A binder for this site on the nucleoside 2-deoxyribosyltransferase of a Caldilineaceae bacterium faced a mixed chemical problem. Acidic and basic side chains lay among hydrophobic ones, so covering the nonpolar patches risked taking water away from nearby charges. All structures and binding effects described here were computed, and none was measured.

Target sequence: MPMQNIAICGSMTFIEQMRALCNELEAKGHRVFLPQDDEFDYQMRNAEAQIARKQKYIDDHLTKIRMSDAVLIANYDKHGVAGYIGPNTLMEMAFAYALGKEIWLLHAPGAQACQVEVLGLQPTVLEGFLQHLPNK

Starting nanobody sequence: QVQLQESGGGLVQAGGSLRLSCAASAAILKNYFIGWYRQAPGKERAAAAAASTSGSSIAADSVKGRFTISRDNAKNTVYLQMNSLKPEDTAVYYCAAYHVRRPGGDYWGQGTQVTVSS

A model of the two together, with the target as the first chain:
């Protein structure tokens, strides 16, 4: 498979799994952007400060996606939801869609509020196996 | 139309450092982020690092901690600082300007050669 530039997107709850995905993808010759390890979530009381930090987060992730050929959505199980997708991850899927990037969804999304939106973005579902990545 | 101009490439020993420059117009730097890609012979162009419009230095995992981006708005220049260079960093390095919100219309430099000898 030819080298791809890949942005991994997913909840920071899954950071160790995303690092493992990164290592596996790099061993196959791919270039990977991991999500940022974000320390600003401690500022919960000041909504204006949180909004400004969110704008920076959005700009940084858009930059990663813009430089990439595809996004890999690390949607592991969370809160009893199979293939969990949070608001930040859904937003990043929408960025990839609008920018014409491939969207690779690691697991099928289970029942959750955004399931229809996720499927409507027409991702390629890998069924948990990186060997199912599409060939270019 | 405004072009991107890379400079600062050359031959360096493994473990050494280089600083690449990408000169762009103030108009480009206002609405575009600058990303660096590299291409080794016979390979596809690989993402290396970028400066977001928010000022973040973003690096692909393979060069994280070794490559850092900075920006000098007074000189309309984005710098790629490359430390602890390895022979596998040998490539032509390109800067590219991407509009942060719109697809298409990307600008690319001509490239600068970096060669890291063992």
């Amino acid at each position: 498979m030819p080298m791809q530039n890949i942005a991994i997107c997913g909840s920071m709850t899954f950071i160790e799994q995303m690092r493992a995905l990164c290592n596996e993808l790099e061993a196959k010759g791919h270039r990977v952007f991991l999500p940022q390890d974000d320390e600003f979530d401690y500022q919960m009381r000041n909504a204006e400060a949180q909004i400004a930090r969110k704008q920076k987060y959005i700009d940084d992730h858009l930059t990663k996606i813009r430089m990439s050929d595809a996004v890999l959505i690390a949607n592991y199980d969370k809160h009893g939801v199979a293939g969990y997708i949070g608001p930040n991850t859904l937003m990043e899927m929408a960025f990839a869609y609008a920018l014409g990037k491939e969207i690779w969804l690691l697991h099928a999304p289970g029942a959750q509020a955004c399931q229809v939106e996720v499927l409507g973005l027409q991702p390629t579902v890998l069924e948990g196996f990186l060997q199912h990545l599409p060939n270019k | 139309q405004v072009q991107l101009q890379e400079s600062g490439g050359g031959l360096v020993q493994a473990g050494g450092s280089l600083r690449l420059s990408c000169a762009a117009s103030a108009a480009i730097l206002k609405n575009y982020f600058i990303g660096w890609y590299r291409q080794a012979p016979g390979k596809e162009r690989a993402a290396a690092a970028a400066a977001s419009t928010s000022g973040s230095s973003i690096a692909a995992d393979s060069v994280k901690g070794r490559f850092t981006i900075s920006r000098d708005n007074a000189k309309n220049t984005v710098y790629l600082q490359m430390n602890s260079l390895k022979p596998e960093d040998t490539a032509v390095y390109y800067c590219a300007a991407y509009h942060v919100r719109r697809p298409g219309g990307d600008y690319w430099g001509q490239g600068t050669q970096v060669t890291v000898s063992s």

Numbering runs sequentially along each chain, without an antibody scheme. Substitutions always refer to the binder. Each candidate was built from and compared with the reference, the best design up to that point.

## Candidate 1

When G35A/S54T/S56F was made, predicted binding fell sharply, and no reliable pose emerged. In the binder's CDR2, S54 had rested against target K56, and S56 had hydrogen-bonded to target K56 and D60. Phenylalanine may have been too bulky and nonpolar for those charges, though its effect was not isolated.

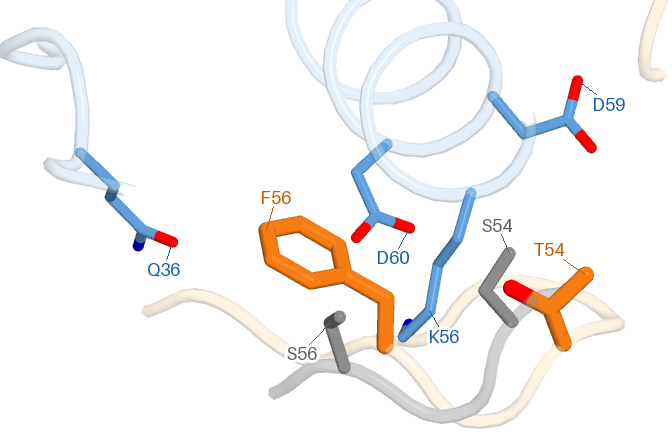
S56F and S54T near target K56, D59 and D60, with old side chains gray, new ones orange and target residues blue. Each close-up shows one of several predicted models, with close polar atoms joined by dashes; the discussion ignores those that don't recur across predictions.

## Candidate 2

Scoring T53L/S56G/G104D suggested essentially unchanged binding in the model, so the reference stayed. Binder L53 gained a backbone hydrogen bond to target D59, while G56 gave up the serine's hydrogen bonds and P103 lost its packing on target L99. Binder D104, like the glycine, only grazed target R66. Gains and losses may have cancelled.

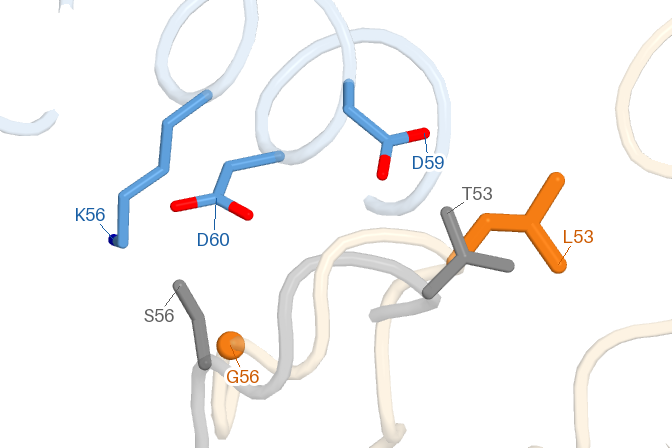
S56G and T53L near target K56, D59 and D60.

## Candidate 3

The predicted effect of G35K/S52N/S54A was much weaker binding. Binder S52 had hydrogen-bonded to target D60 and packed on T63, while binder G35 lay at the edge of target M67. A lysine beside that methionine could have been costly, but the complex was too uncertain to tell.

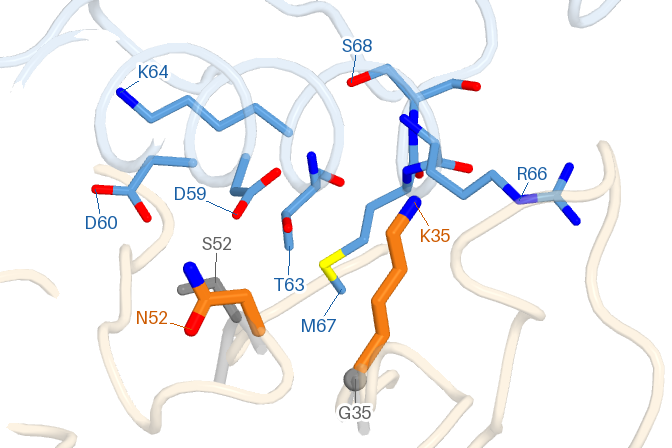
S52N and G35K, overlaid on the earlier pose, near target D60, T63 and M67.

## Candidate 4

By the model's reckoning, S52N/H99W/P103R bound far more weakly than the reference, with no dependable placement. Besides changing S52, it altered CDR3, where H99 had made a backbone hydrogen bond to target R66 and P103 had packed on target L99. Removing proline may have loosened the loop.

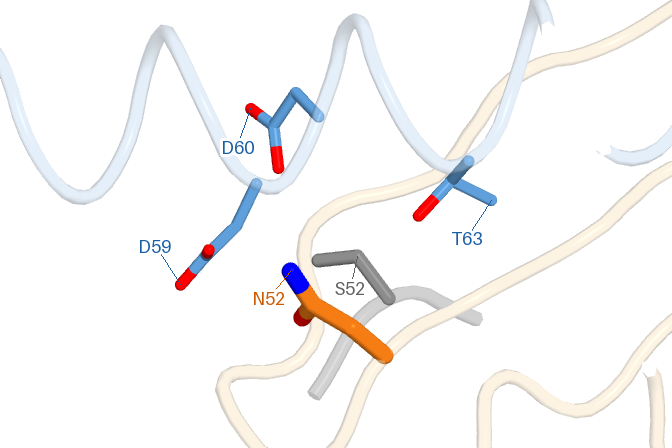
S52N, overlaid on the earlier pose, near target D59, D60 and T63.

## Candidate 5

With S52T/S56G, predicted binding went down. Binder T52 kept the hydrogen bond to target D60 and the packing on T63, and added packing on D60. Binder G56 lost the hydrogen bonds to target K56 and D60. Since S56G had also appeared in the neutral candidate 2, threonine's extra methyl was a plausible but unproven culprit.

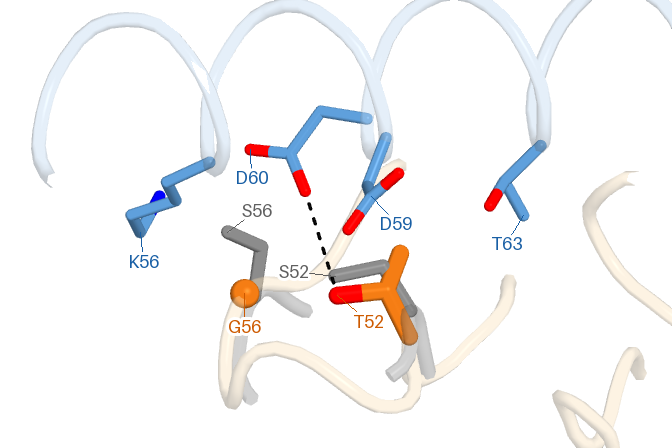
S52T and S56G near target K56, D60 and T63.

## Candidate 6

Scoring S54V/S56F predicted much poorer binding, and the pose was unresolved. As in candidate 1, a branched residue and an aromatic ring replaced two serines facing target K56 and D60. Crowding or dehydration of those charges could explain both results.

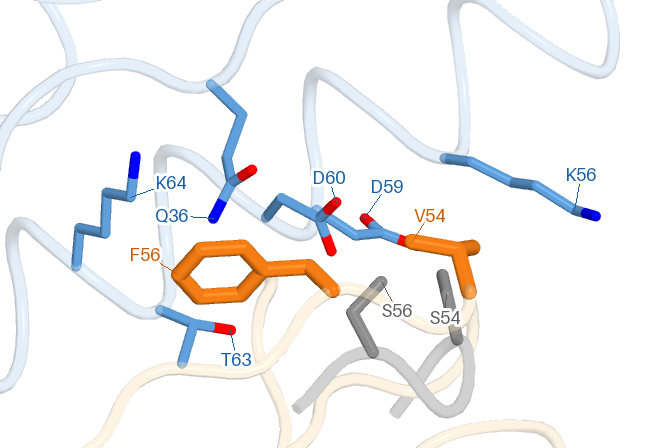
S56F and S54V near target K56, D59 and D60.

## Candidate 7

S52D/R102F/P103V was expected to weaken binding greatly, and gave no trustworthy complex. It put a carboxylate where the binder had hydrogen-bonded to target D60, inviting repulsion. It also replaced the CDR3 residues that met target R66 and L99, so the cause remained ambiguous.

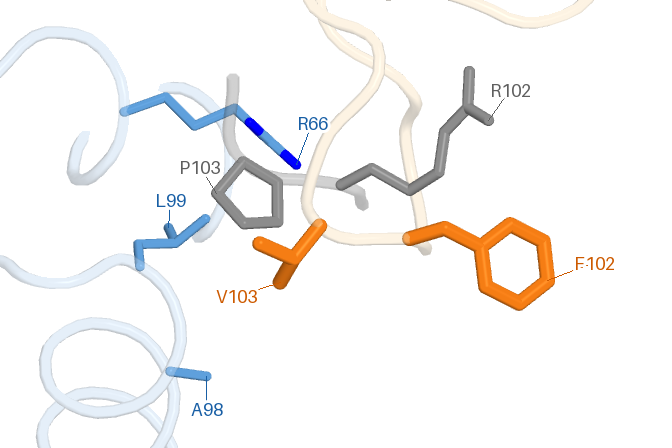
P103V and R102F near target R66, A98 and L99.

## Candidate 8

The model rated S52Y/A59Y far below the reference and could not place it convincingly. Binder A59 had only brushed target F33, whereas S52 sat close against target D60 and T63, where a tyrosine probably lacked room.

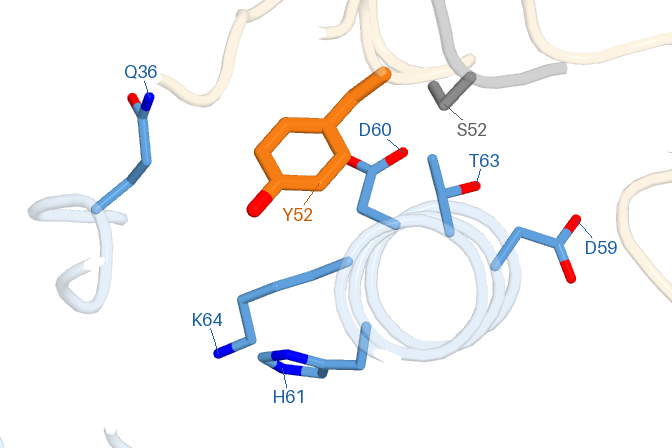
S52Y near target D60, T63 and K64.

## Candidate 9

Making S54Q/A59F/V100L raised predicted binding, and this became the reference. Binder Q54 kept the packing on target K56 and reached D59 with a hydrogen bond. In CDR3, V100 had scarcely met target L62, but L100 packed on D59, L62 and T63. Neighboring binder R101 gained a salt bridge to target D59. Longer reach at positions 54 and 100 plausibly helped, while binder F59 still only skimmed target F33.

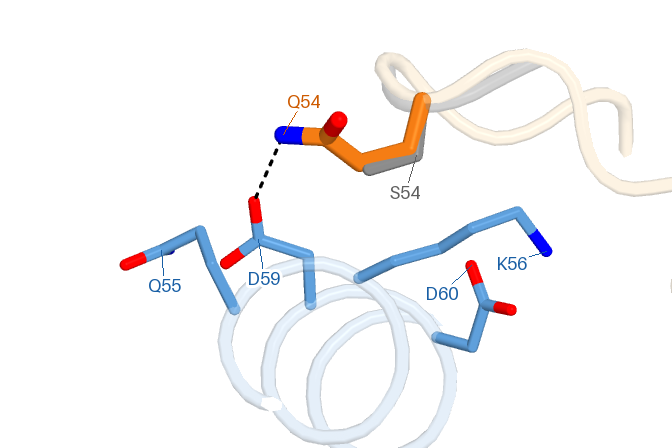
S54Q near target K56, D59 and D60.

## Candidate 10

Scoring G35Y/F59L/Y98F pointed to much poorer predicted binding, without a credible pose. Binder Y98, which packed on target R66, lost only its hydroxyl, and F59 had made little contact. The biggest change in size was at binder G35, beside target M67, suggesting a space problem.

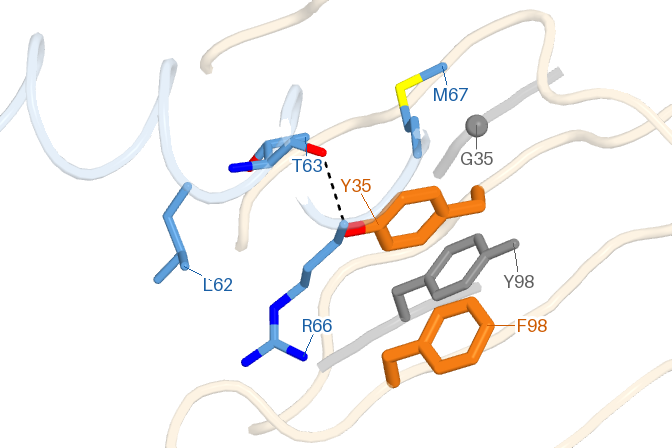
G35Y and Y98F near target R66 and M67.

## Candidate 11

The expected effect of Q54N/S56Q/Y98E was far weaker binding. Shortening binder Q54 may have broken its hydrogen bond to target D59, while Q56 added bulk near target K56 and D60. Binder E98 might have paired with target R66, but no reliable structure supported that.

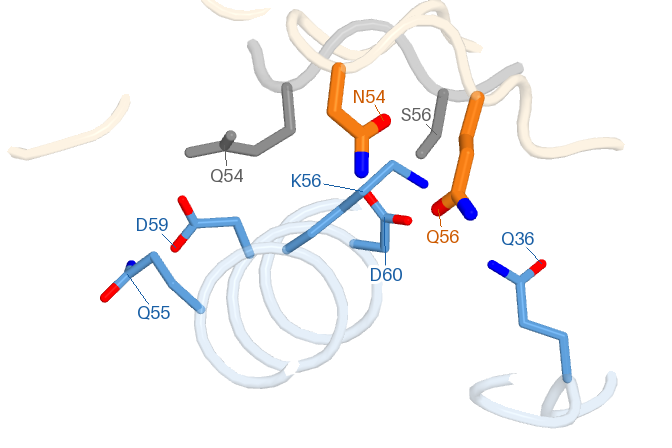
Q54N and S56Q, overlaid on the earlier pose, near target K56, D59 and D60.

## Candidate 12

In the model, A50G/I58E/L100V bound far more weakly than the reference and found no settled position. Binder A50 had packed on target M67, I58 on target F33, D60, T63 and K64, and L100 around target L62. All three substitutions removed hydrophobic surface, and one probably brought negative charge near target D60.

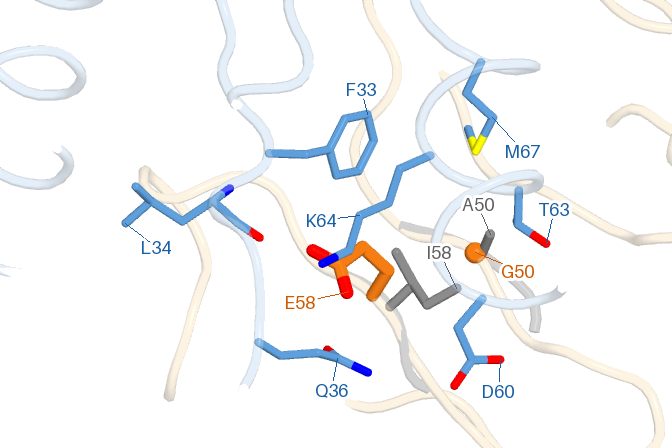
I58E and A50G, overlaid on the earlier pose, near target F33, D60, K64 and M67.

## Candidate 13

With Q54E/F59M/R101I, predicted binding dropped steeply and the pose became uncertain. Binder Q54 and R101 had both engaged target D59. Turning the amide into an acid while removing the positive charge likely exchanged attraction for repulsion. Binder position 59 had contributed little direct contact.

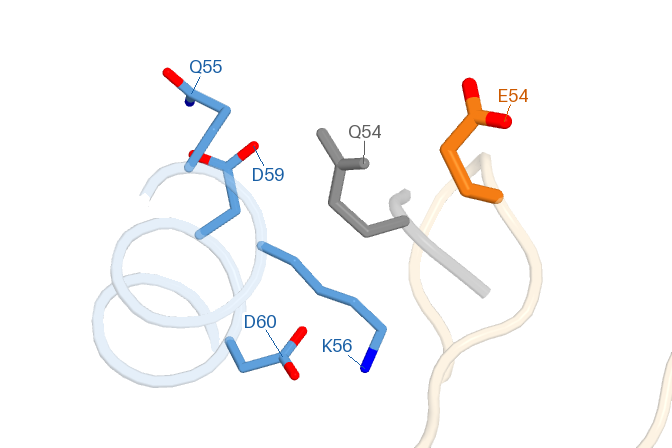
Q54E, overlaid on the earlier pose, near target K56, D59 and D60.

## Candidate 14

Scoring F33I/I58V/Y98L predicted better binding, making it the new reference. Binder I33 kept target T63 and R66 but lost M67, which L98 picked up alongside R66. Binder V58 retained target D60, T63 and K64 but no longer reached target F33. Binder S52 lost its hydrogen bond to target D60, and Q54 and S56 lost interactions with target K56. These contacts did not explain the gain.

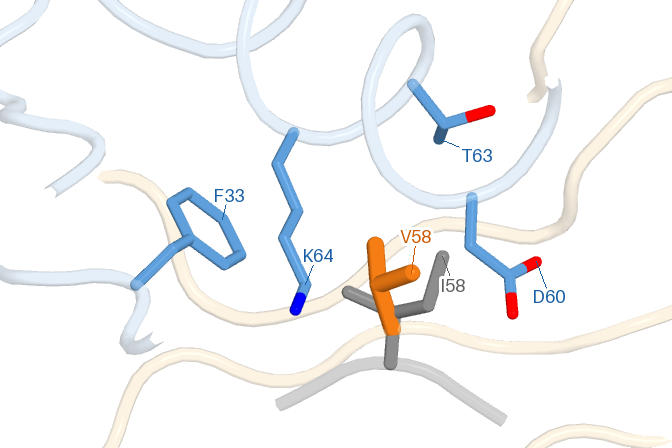
I58V near target F33, D60, T63 and K64.

## Candidate 15

The computed result of A50W/L100Y was much weaker binding, with no believable arrangement of the chains. Binder A50 already touched target M67, and L100 touched target L62. Aromatic rings may have overfilled either space.

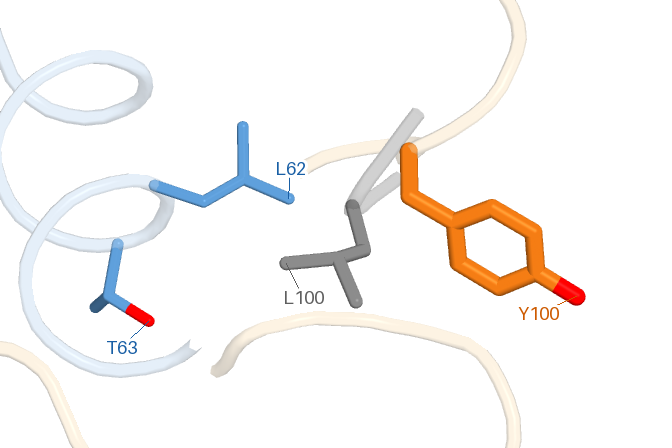
L100Y, overlaid on the earlier pose, near target L62 and T63.

## Candidate 16

The model judged I33F/S56G a stronger binder than the reference, which it replaced. The restored CDR1 phenylalanine covered target M67 again, along with T63 and R66. Binder A47 also reached M67, while L98 withdrew from it. Binder G56 gave up a hydrogen bond to target D60, but S52 regained one and packed on T63. Given the mixed history of S56G, its value probably depended on context.

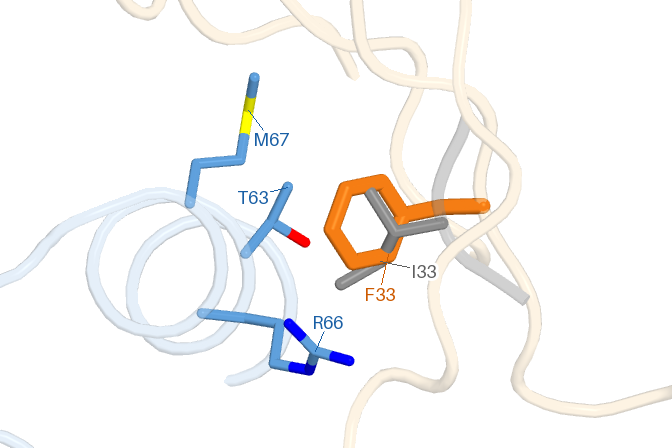
I33F near target T63, R66 and M67.

## Candidate 17

Making F33L/F59L/D106T sharply lowered predicted binding, so the reference stood. Binder L33 touched the same target residues as phenylalanine, and L59 remained marginal. However, T106 lost the salt bridge that D106 had made with target R66. Binder Q54 also lost its hydrogen bond to target D59 and packing on K56, and A47 left target M67. The lost polar bonds offered the likeliest explanation.

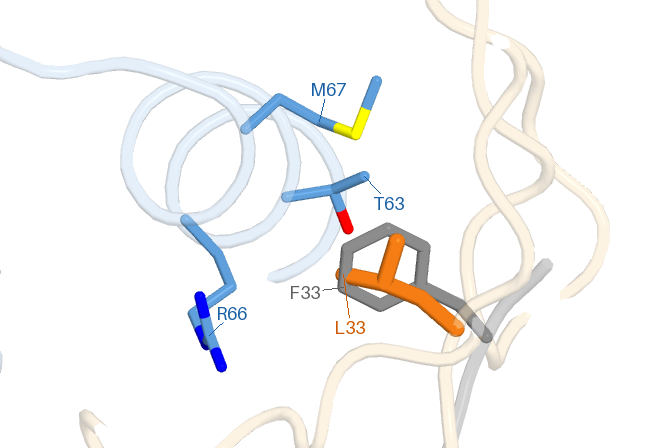
F33L near target T63, R66 and M67.

## Candidate 18

Scoring A50F/S52R/R101I suggested far poorer binding in the model and left the pose undetermined. It enlarged two small binder residues facing target M67, D60 and T63, and removed R101's salt bridge to target D59. Arginine at position 52 complemented D60 in charge but may not have fitted.

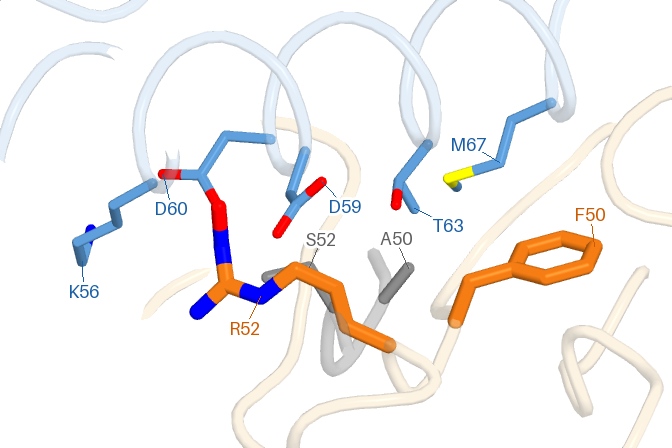
S52R and A50F near target D60, T63 and M67.

## What the target favored

Candidate 16 was the best overall, with a confidently modelled interface and far better predicted binding than the start. It carried S54Q/S56G/I58V/A59F/Y98L/V100L.

Final sequence: QVQLQESGGGLVQAGGSLRLSCAASAAILKNYFIGWYRQAPGKERAAAAAASTQGGSVFADSVKGRFTISRDNAKNTVYLQMNSLKPEDTAVYYCAALHLRRPGGDYWGQGTQVTVSS

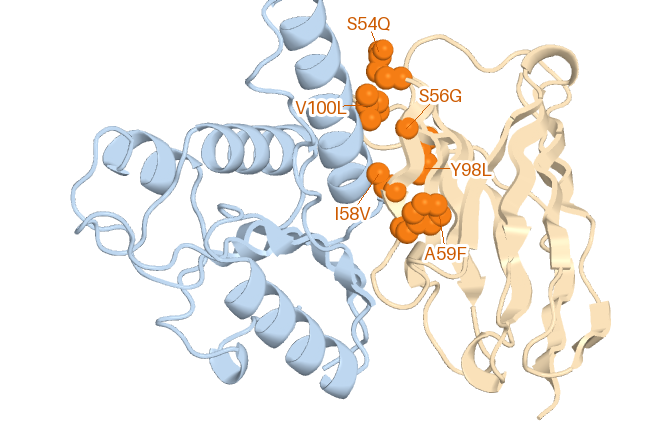
The final complex, with the target pale blue, the binder pale orange and side chains that differ from the start as orange spheres.

The predictions favored complementary partners for the charges on the target's helix: binder Q54 and R101 for D59, S52 for D60, and D106 for R66, which also hydrogen-bonded to the CDR3 backbone. Hydrophobic cover came from binder F33 over target T63, R66 and M67, with aliphatic V58 against target K64, L98 against R66, L100 against L62 and P103 against L99. The unvaried framework added backbone hydrogen bonds to target N5 and V32.

The predictions also favored keeping binder positions 35, 50, 52 and 56 small. They disfavored bulk there, acids facing target D59 or D60, and loss of the salt bridges. Because substitutions always came in groups, each of these preferences remained an inference.